Tuning a nanobody against UPF0102 protein UX10_C0037G0009

The target is UPF0102 protein UX10_C0037G0009 from Candidatus Magasanikbacteria.

Target sequence: MLGAYGENLAAEFLLRHGFQILARNFRARGAELDIIARKEDALYFVEVKTRSGVSYGAPESAIHYYKQQHMRFAAQIFLARNPSYADNEMHLSSVAVGVDSAARRVRLRFFRDLG

Starting nanobody, numbered sequentially along the chain: QVQLQESGGGLVQAGSSLRLACAATGSTSNINSMGWYRQAPGKQRGMVAIISTNGKPEYADSVKGRFTISRDNAKNTVYLQMNSLKPEDTATYYCHATESFTPNPNFVVDIYWGQGTQVTVSS

Predicted structure:
């Protein structure tokens, strides 16, 4: 439930910042991506992480090497199925969603490029 | 930190009107949009109307033509005029405000919610 809320907010957030959503919850051959989006001539393969509480900065730093490799694999499958995007610039991205219920605040942070 | 205070909810008959108000207080200088979401029991919270600082309103299809959002920037207050109310408009209405930064290539948005005000429309 919390994760689905965060993904919906991330999608709304991306749309309001000029992204076009191409796919949500993309799954292929054991790999998955939460959101695939396009802005101008670039593609964004996006993982969404949602946390409750006041923890700061941690969700995006938790995307480690193995998760990034799975994201790359899923992105390659998407491109193979959609060759019209093959020459687009690619980004492995994240949206970190922090929910602070006591403050009635949600913070969304978009990171274009995972390290 | 922004605090949002809703008012104007209540119980009304179908076909009636209500006007909701939401005042923002606290650190309000970076608010770039305000609006209203609603949540009926067992449903997800959904957008009703949003208005940005440039005054361009946006509405959910289900309320278009019946609801009007307006904003008083001097008071940091947003209003929702709800006409021709229907039983399906029954929900808790939450005030919503956003602050955003767009540091290229990353961006951050803070979203604030009010405590909610109940609107009940009887047939």
């Amino acid at each position: 439930m919390l994760g689905a809320y965060g993904e919906n907010l991330a999608a709304e957030f991306l749309l309001r910042h000029g992204f076009q959503i191409l796919a949500r919850n993309f799954r292929a051959r054991g790999a998955e991506l939460d959101i695939i989006a396009r802005k101008e001539d670039a593609l964004y393969f996006v993982e969404v992480k949602t946390r409750s509480g006041v923890s700061y900065g941690a969700p995006e730093s938790a995307i480690h090497y193995y998760k990034q490799q799975h994201m790359r694999f899923a992105a390659q499958i998407f491109l193979a199925r959609n060759p019209s995007y093959a020459d687009n610039e690619m980004h492995l991205s994240s949206v970190a969603v922090g929910v602070d219920s006591a403050a009635r605040r949600v913070r969304l942070r978009f990171f274009r490029d995972l390290g | 930190q922004v605090q949002l205070q809703e008012s104007g909810g209540g119980l009304v008959q179908a076909g009636s009107s209500l006007r909701l108000a939401c005042a923002a207080t606290g650190s309000t200088s970076n608010i770039n949009s305000m609006g209203w979401y609603r949540q009926a029991p067992g449903k997800q919270r959904g957008m009703v109307a949003i208005i940005s600082t440039n005054g361009k309103p946006e509405y959910a299809d289900s309320v278009k033509g019946r609801f009007t959002i307006s904003r008083d920037n001097a008071k940091n207050t947003v209003y929702l005029q709800m006409n021709s109310l229907k039983p399906e408009d029954t929900a808790t209405y939450y005030c919503h405000a956003t602050e955003s930064f767009t540091p290229n290539p990353n961006f951050v948005v803070d979203i604030y919610w009010g405590q909610g005000t109940q609107v009940t429309v009887s047939s």

All structures and binding effects here are computed predictions, and none has been checked at the bench.

The first variant makes two swaps, F107L and Y112M, in CDR3 of the starting nanobody, our initial reference. Binder Phe107 lies against target His17 and Phe110, and binder Tyr112 against target Arg105. The pair leaves the predicted hold on the target looser. Met112 keeps its partner, while Leu107 touches target Phe13 and His17 but stops packing against Phe110. The missing ring at 107 is a plausible cause, though the two swaps can't be separated.

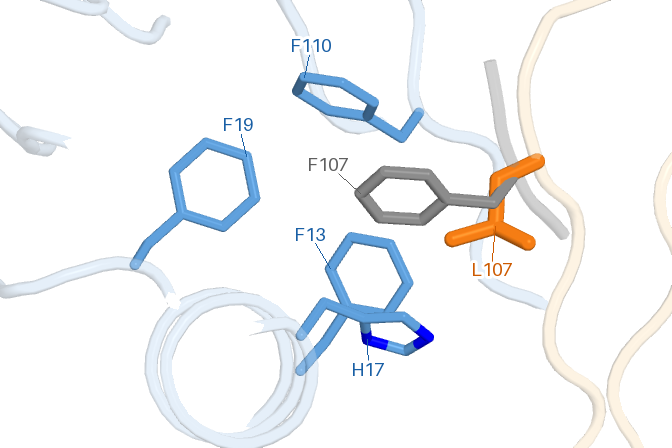
F107L beside target Phe13, His17 and Phe110, with the old side chain gray, the new one orange and target residues blue. Each close-up shows one of several predicted models, with close polar atoms joined by dashes; the text counts only contacts that most of the models share.

F107H alone replaces the same ring beside target His17 and Phe110. When it is introduced into the reference, modelled binding is greatly weakened. His107 keeps the backbone hydrogen bond to target Phe110 but loses both packing contacts, and binder Pro105 and Asn106 let go of target Arg112. A smaller, more polar ring seems a poor match for this aromatic patch.

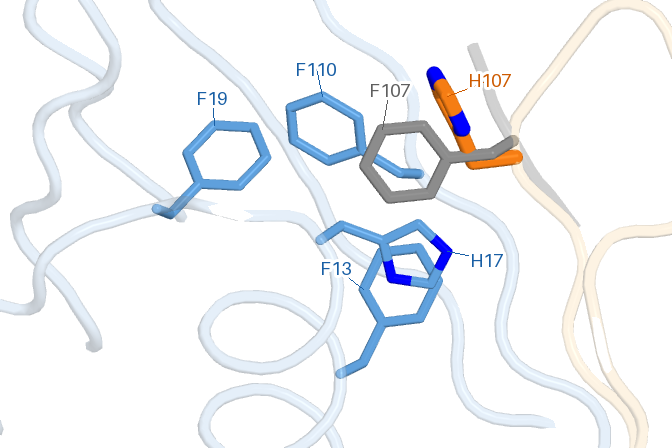
F107H with target Phe13, His17, Phe19 and Phe110.

V108N and V109T replace neighboring valines, the first touching target Arg107 and Arg109, the second target Phe13. The bottom line is that predicted binding is about the same. Asn108 hydrogen-bonds to target Arg109, and Thr109 keeps both the contact with target Phe13 and a backbone bond to target Leu108. Threonine's valine-like shape probably lets it stand in.

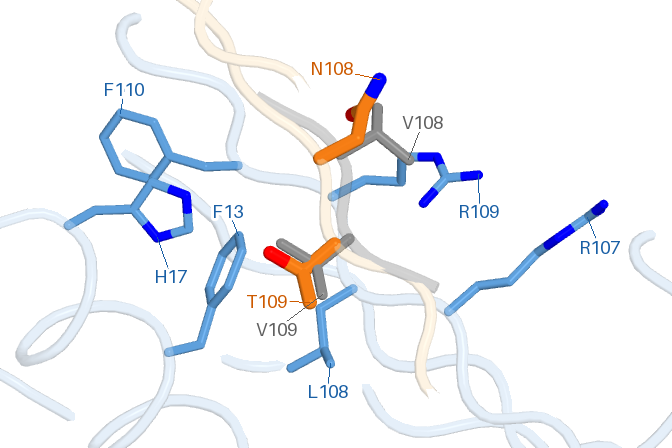
V108N and V109T with target Phe13, Arg107, Leu108 and Arg109.

D110V and I111Q alter binder Asp110, which forms a salt bridge with target Arg107, and binder Ile111, which rests on target Val106 and Leu108. The computed outcome is no real change. Val110 lies against target Arg105 and Arg107, while Gln111 still touches target Leu108 and bonds to the Val106 backbone. Packing along the arginines may offset the lost salt bridge.

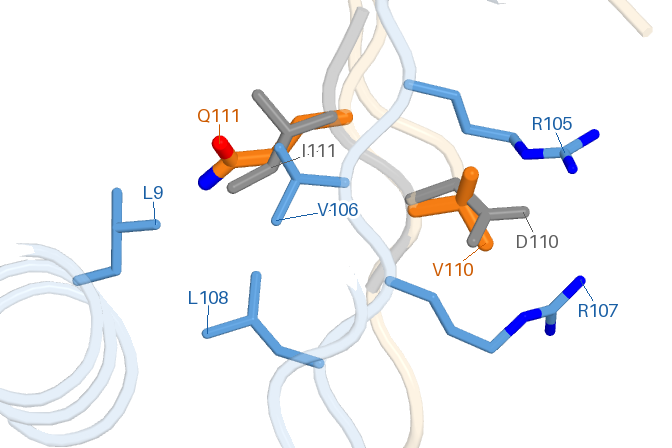
D110V and I111Q with target Arg105, Val106, Arg107 and Leu108.

I50V trims a CDR2 residue that only grazes target Arg16. It leaves the predicted hold much as it was. Valine grazes the same arginine, so there was probably little to lose.

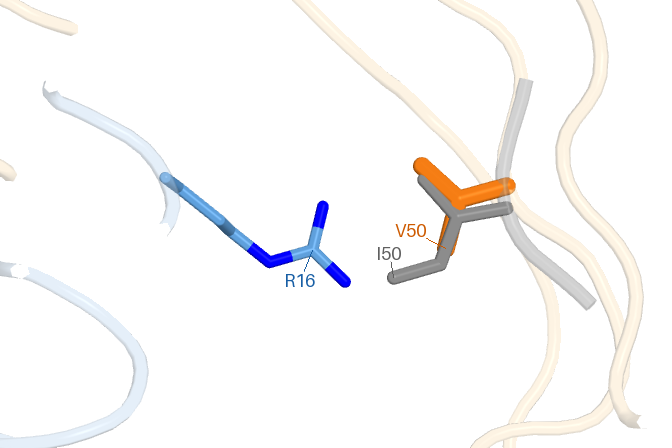
I50V beside target Arg16.

V109I enlarges the binder valine resting on target Phe13. When it goes into the reference, modelled binding is essentially unchanged. Ile109 keeps the old contacts and also reaches target His17, suggesting room for an extra carbon but little reward for it.

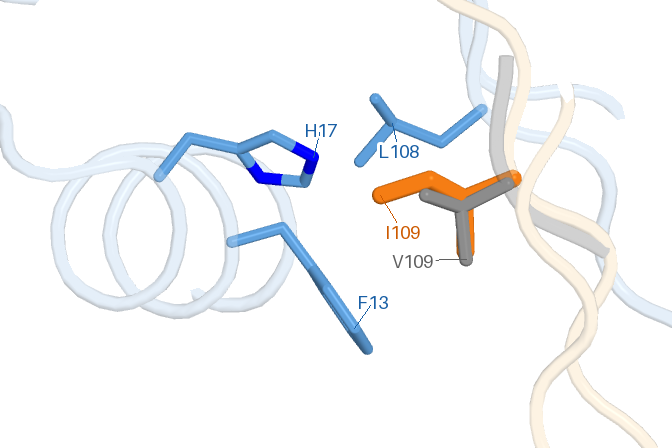
V109I with target Phe13, His17 and Leu108.

T102E and F107R change binder Thr102, which has no lasting target contact, and the ring against target His17 and Phe110. The net result is poorer predicted binding. Glu102 finds no steady partner either. Arg107 hydrogen-bonds to target His17 but loses Phe110, backbone bond included, and the loop's contacts with target Arg112 go too. That makes position 107 the likelier culprit.

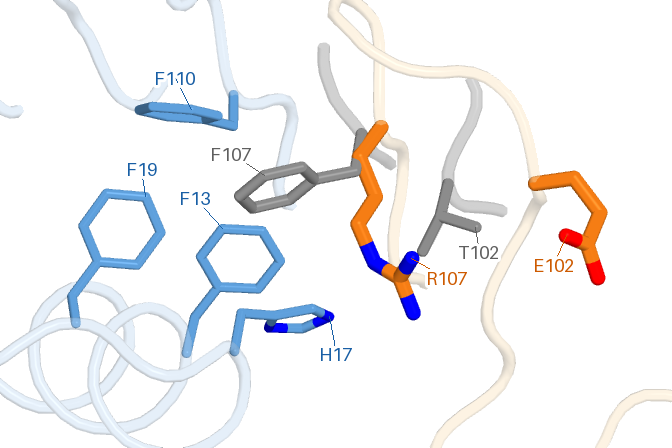
T102E and F107R with target Phe13, His17 and Phe110.

N106R replaces a binder asparagine that leans on target Phe111 and hydrogen-bonds to the backbone of target Arg112. The outcome is a decline in computed binding. Arg106 still touches the phenylalanine, but loses the hydrogen bond and sits close to target Arg109. Repulsion between the two positive charges likely contributes.

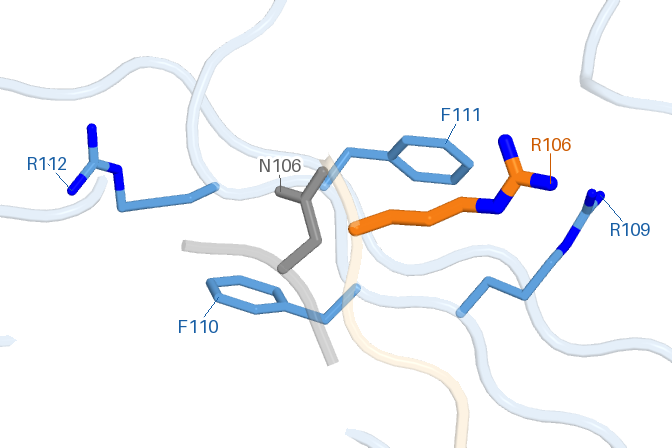
N106R with target Arg109, Phe111 and Arg112.

I111S shrinks the binder side chain lying on target Val106 and Leu108. This leaves the expected grip about where it was. Ser111 gives up that packing but keeps the backbone bond to target Val106, so the main chain may matter more here than the side chain.

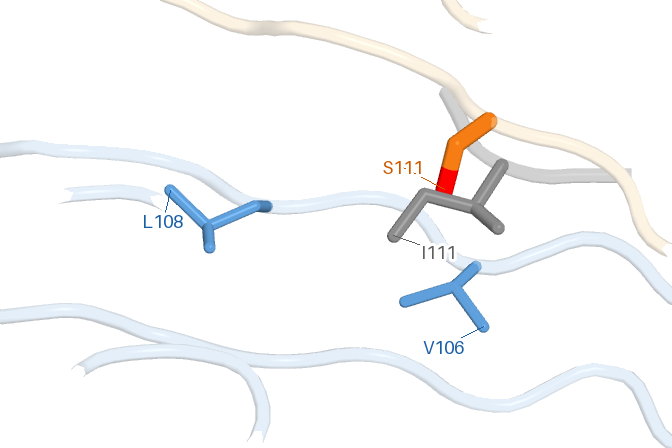
I111S with target Val106 and Leu108.

N106S and F107N replace the binder residues touching target Phe111 and Arg112, and His17 and Phe110, respectively. When both are introduced, predicted binding is weakened. Ser106 merely brushes target Arg109, and Asn107 retains only its backbone bond. Binder Phe101 picks up target Phe13, but this and other small gains apparently can't replace the lost aromatic packing.

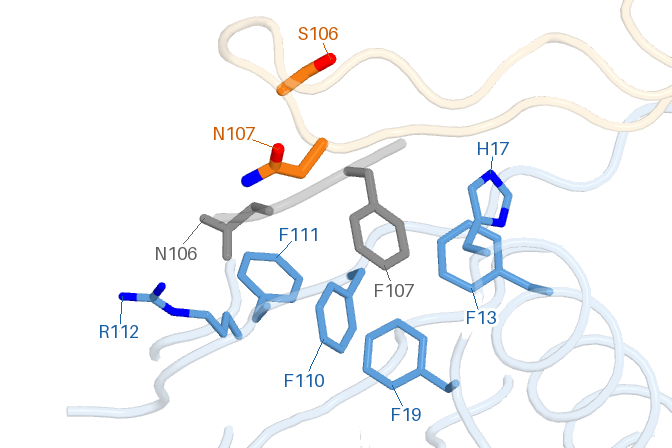
N106S and F107N with target His17, Phe110, Phe111 and Arg112.

D110N neutralizes the binder aspartate paired with target Arg107. The bottom line is much poorer predicted binding. The variant can't be placed on the target with confidence, so its contacts are unknown. Lost charge is a tempting explanation, but the variant containing D110V also lost it and held steady, so the drop remains unexplained.

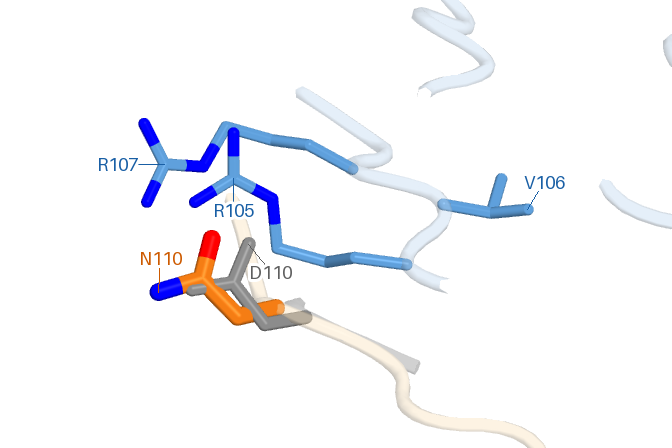
D110N, laid onto the earlier design's pose, with target Arg105, Val106 and Arg107.

P105D and N106E put acids where binder Pro105 touches target Arg112 and binder Asn106 touches target Phe111 and Arg112. The modelled outcome is little change. Asp105 has no stable partner, while Glu106 stays on target Phe111 and forms a salt bridge with target Arg109. That attraction may balance the lost contacts, which would fit arginine's poorer showing at 106.

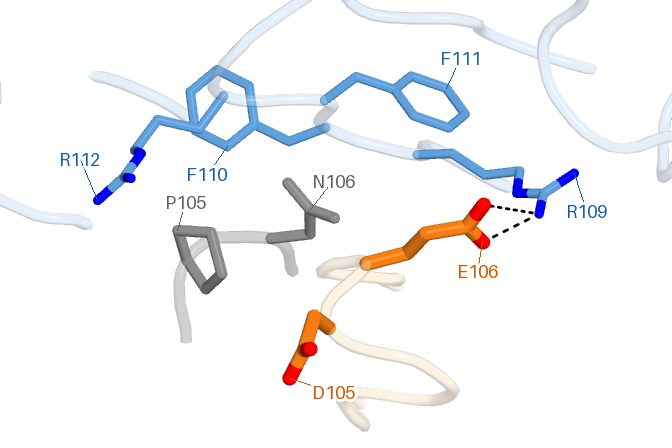
P105D and N106E with target Arg109, Phe111 and Arg112.

I50W and S100T change binder Ile50, just within reach of target Arg16, and binder Ser100, which has no steady contact. They leave the predicted hold tighter, and this variant replaces the starting design as the reference. Trp50 packs against target Arg16, while Thr100 only skims target His17. Binder Ser33, Tyr37 and Asn106 gain contacts with target Arg16, Glu12 and Phe110, respectively. A broad indole suits arginine through cation-pi attraction and may explain the gain, though neither swap is tested alone.

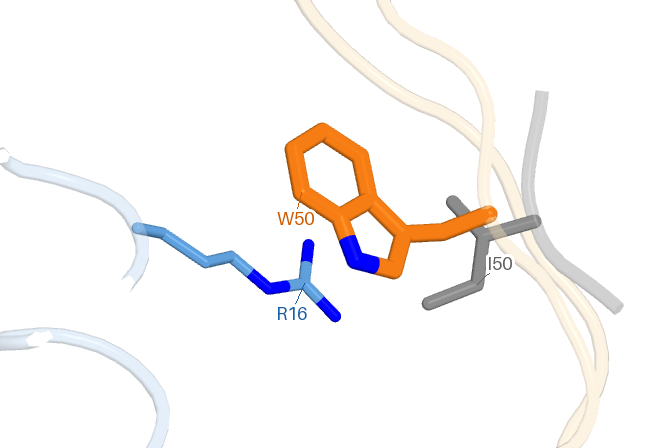
I50W beside target Arg16.

H96S changes a residue at the base of CDR3 with no persistent target contact. When it is added to the reference, computed binding improves, and the swap is carried forward. Ser96 makes no steady contact either, but binder Met47 now meets target Glu12, and binder Trp113 trades packing on target Arg105 and Val106 for a hydrogen bond to target Tyr5. The effect looks indirect, perhaps because a smaller residue lets the framework settle differently.

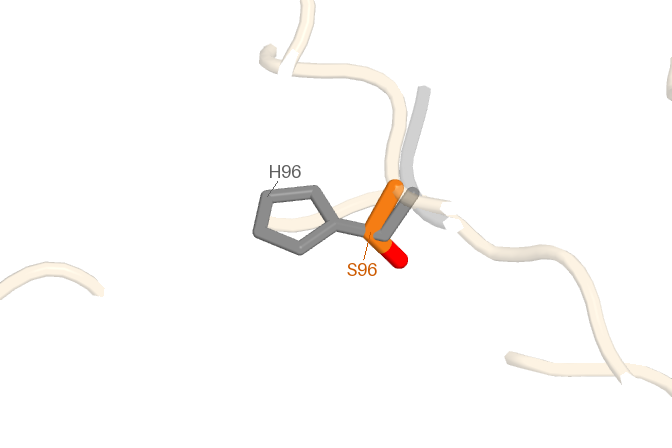
H96S, with no target residue close enough to be drawn.

P103S and V108T replace binder Pro103, which lacks a regular target partner, and binder Val108, which touches target Arg107 and Arg109. The upshot is improved predicted binding, and both join the reference. Ser103 remains unengaged, and Thr108 touches the same arginines. A hydroxyl may suit those polar neighbors, or the loop may relax without proline, but the contacts don't show why.

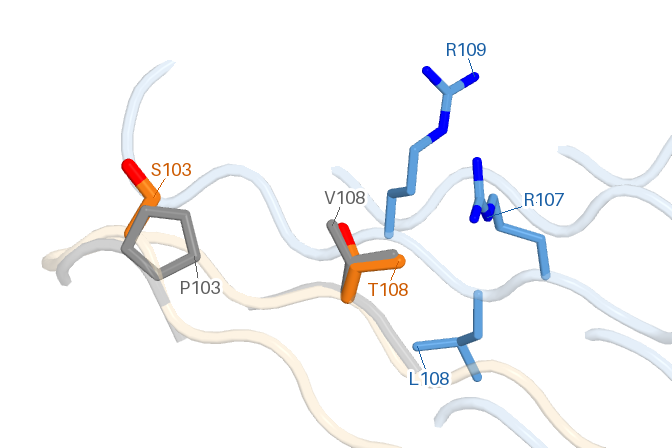
P103S and V108T with target Arg107, Leu108 and Arg109.

V109L changes the binder valine that sits on target Phe13 and pairs with the backbone of target Leu108. The outcome is a steep decline in modelled binding, so the reference stands. Leu109 keeps both contacts, but binder Tyr37 loses target Glu12 and Arg16, and binder Thr98 loses target Phe13. Valine, threonine and isoleucine all branch at the beta carbon, whereas leucine branches farther out and may displace its neighbors. The threonine and isoleucine were tried in the starting design, though, so the comparison is imperfect.

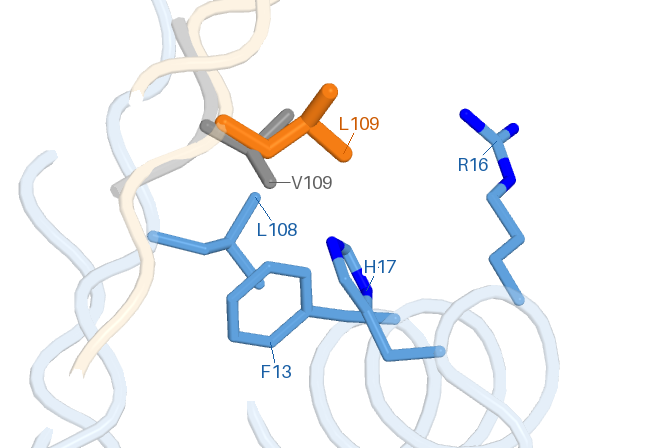
V109L with target Phe13, Arg16, His17 and Leu108.

T98F and N106L replace binder Thr98, which touches target Phe13, and binder Asn106, which engages target Phe111 and Arg112. They leave the predicted hold far looser, and neither is kept. Phe98 still meets target Phe13, but Leu106 only brushes target Phe110 and Phe111, and its side chain can't hydrogen-bond to target Arg112. That loss, crowding at 98, or both could be responsible.

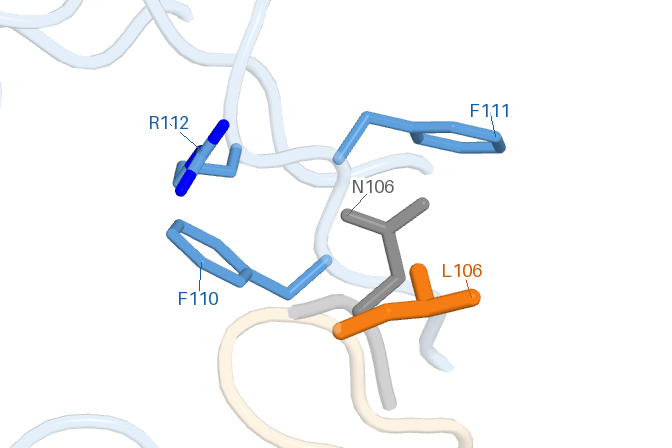
N106L with target Phe110, Phe111 and Arg112.

The best design overall carries I50W, H96S, S100T, P103S and V108T. It is predicted to bind far better than the start, with a confidently modelled interface.

Final sequence: QVQLQESGGGLVQAGSSLRLACAATGSTSNINSMGWYRQAPGKQRGMVAWISTNGKPEYADSVKGRFTISRDNAKNTVYLQMNSLKPEDTATYYCSATETFTSNPNFTVDIYWGQGTQVTVSS

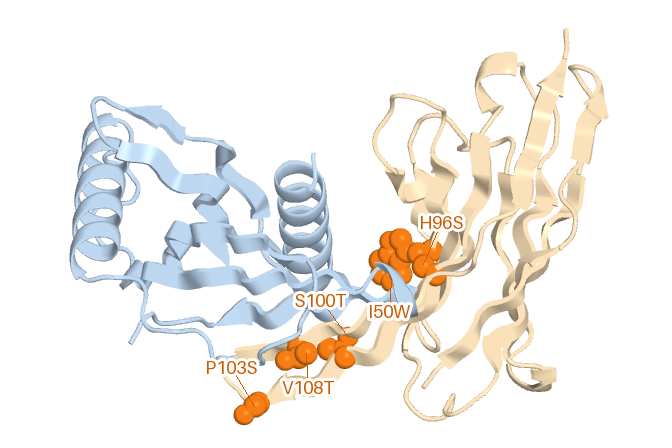
The final complex, with the target pale blue, the binder pale orange and side chains that differ from the start as orange spheres.

The predictions favor a binder that runs alongside the target's strand, with binder residues 107, 109, 111 and 113 making backbone bonds to target Phe110, Leu108, Val106 and Arg104. On the binder, they favor phenylalanine at 107, a beta-branched residue at 109, and asparagine at 106, where glutamate also appears tolerated. Thr108 and Asp110 face the target's arginines, while the side chain at binder position 111 is forgiving. Against the target helix bearing Glu12 and Arg16, the favored design combines binder Trp50 with framework contacts, apparently helped by a small residue at 96. Trp50 arrives together with Thr100, and Thr108 with Ser103, so their individual worth is unknown. The models argue against replacing binder Phe107, and against arginine at 106, leucine at 109, asparagine at 110, or T98F combined with N106L.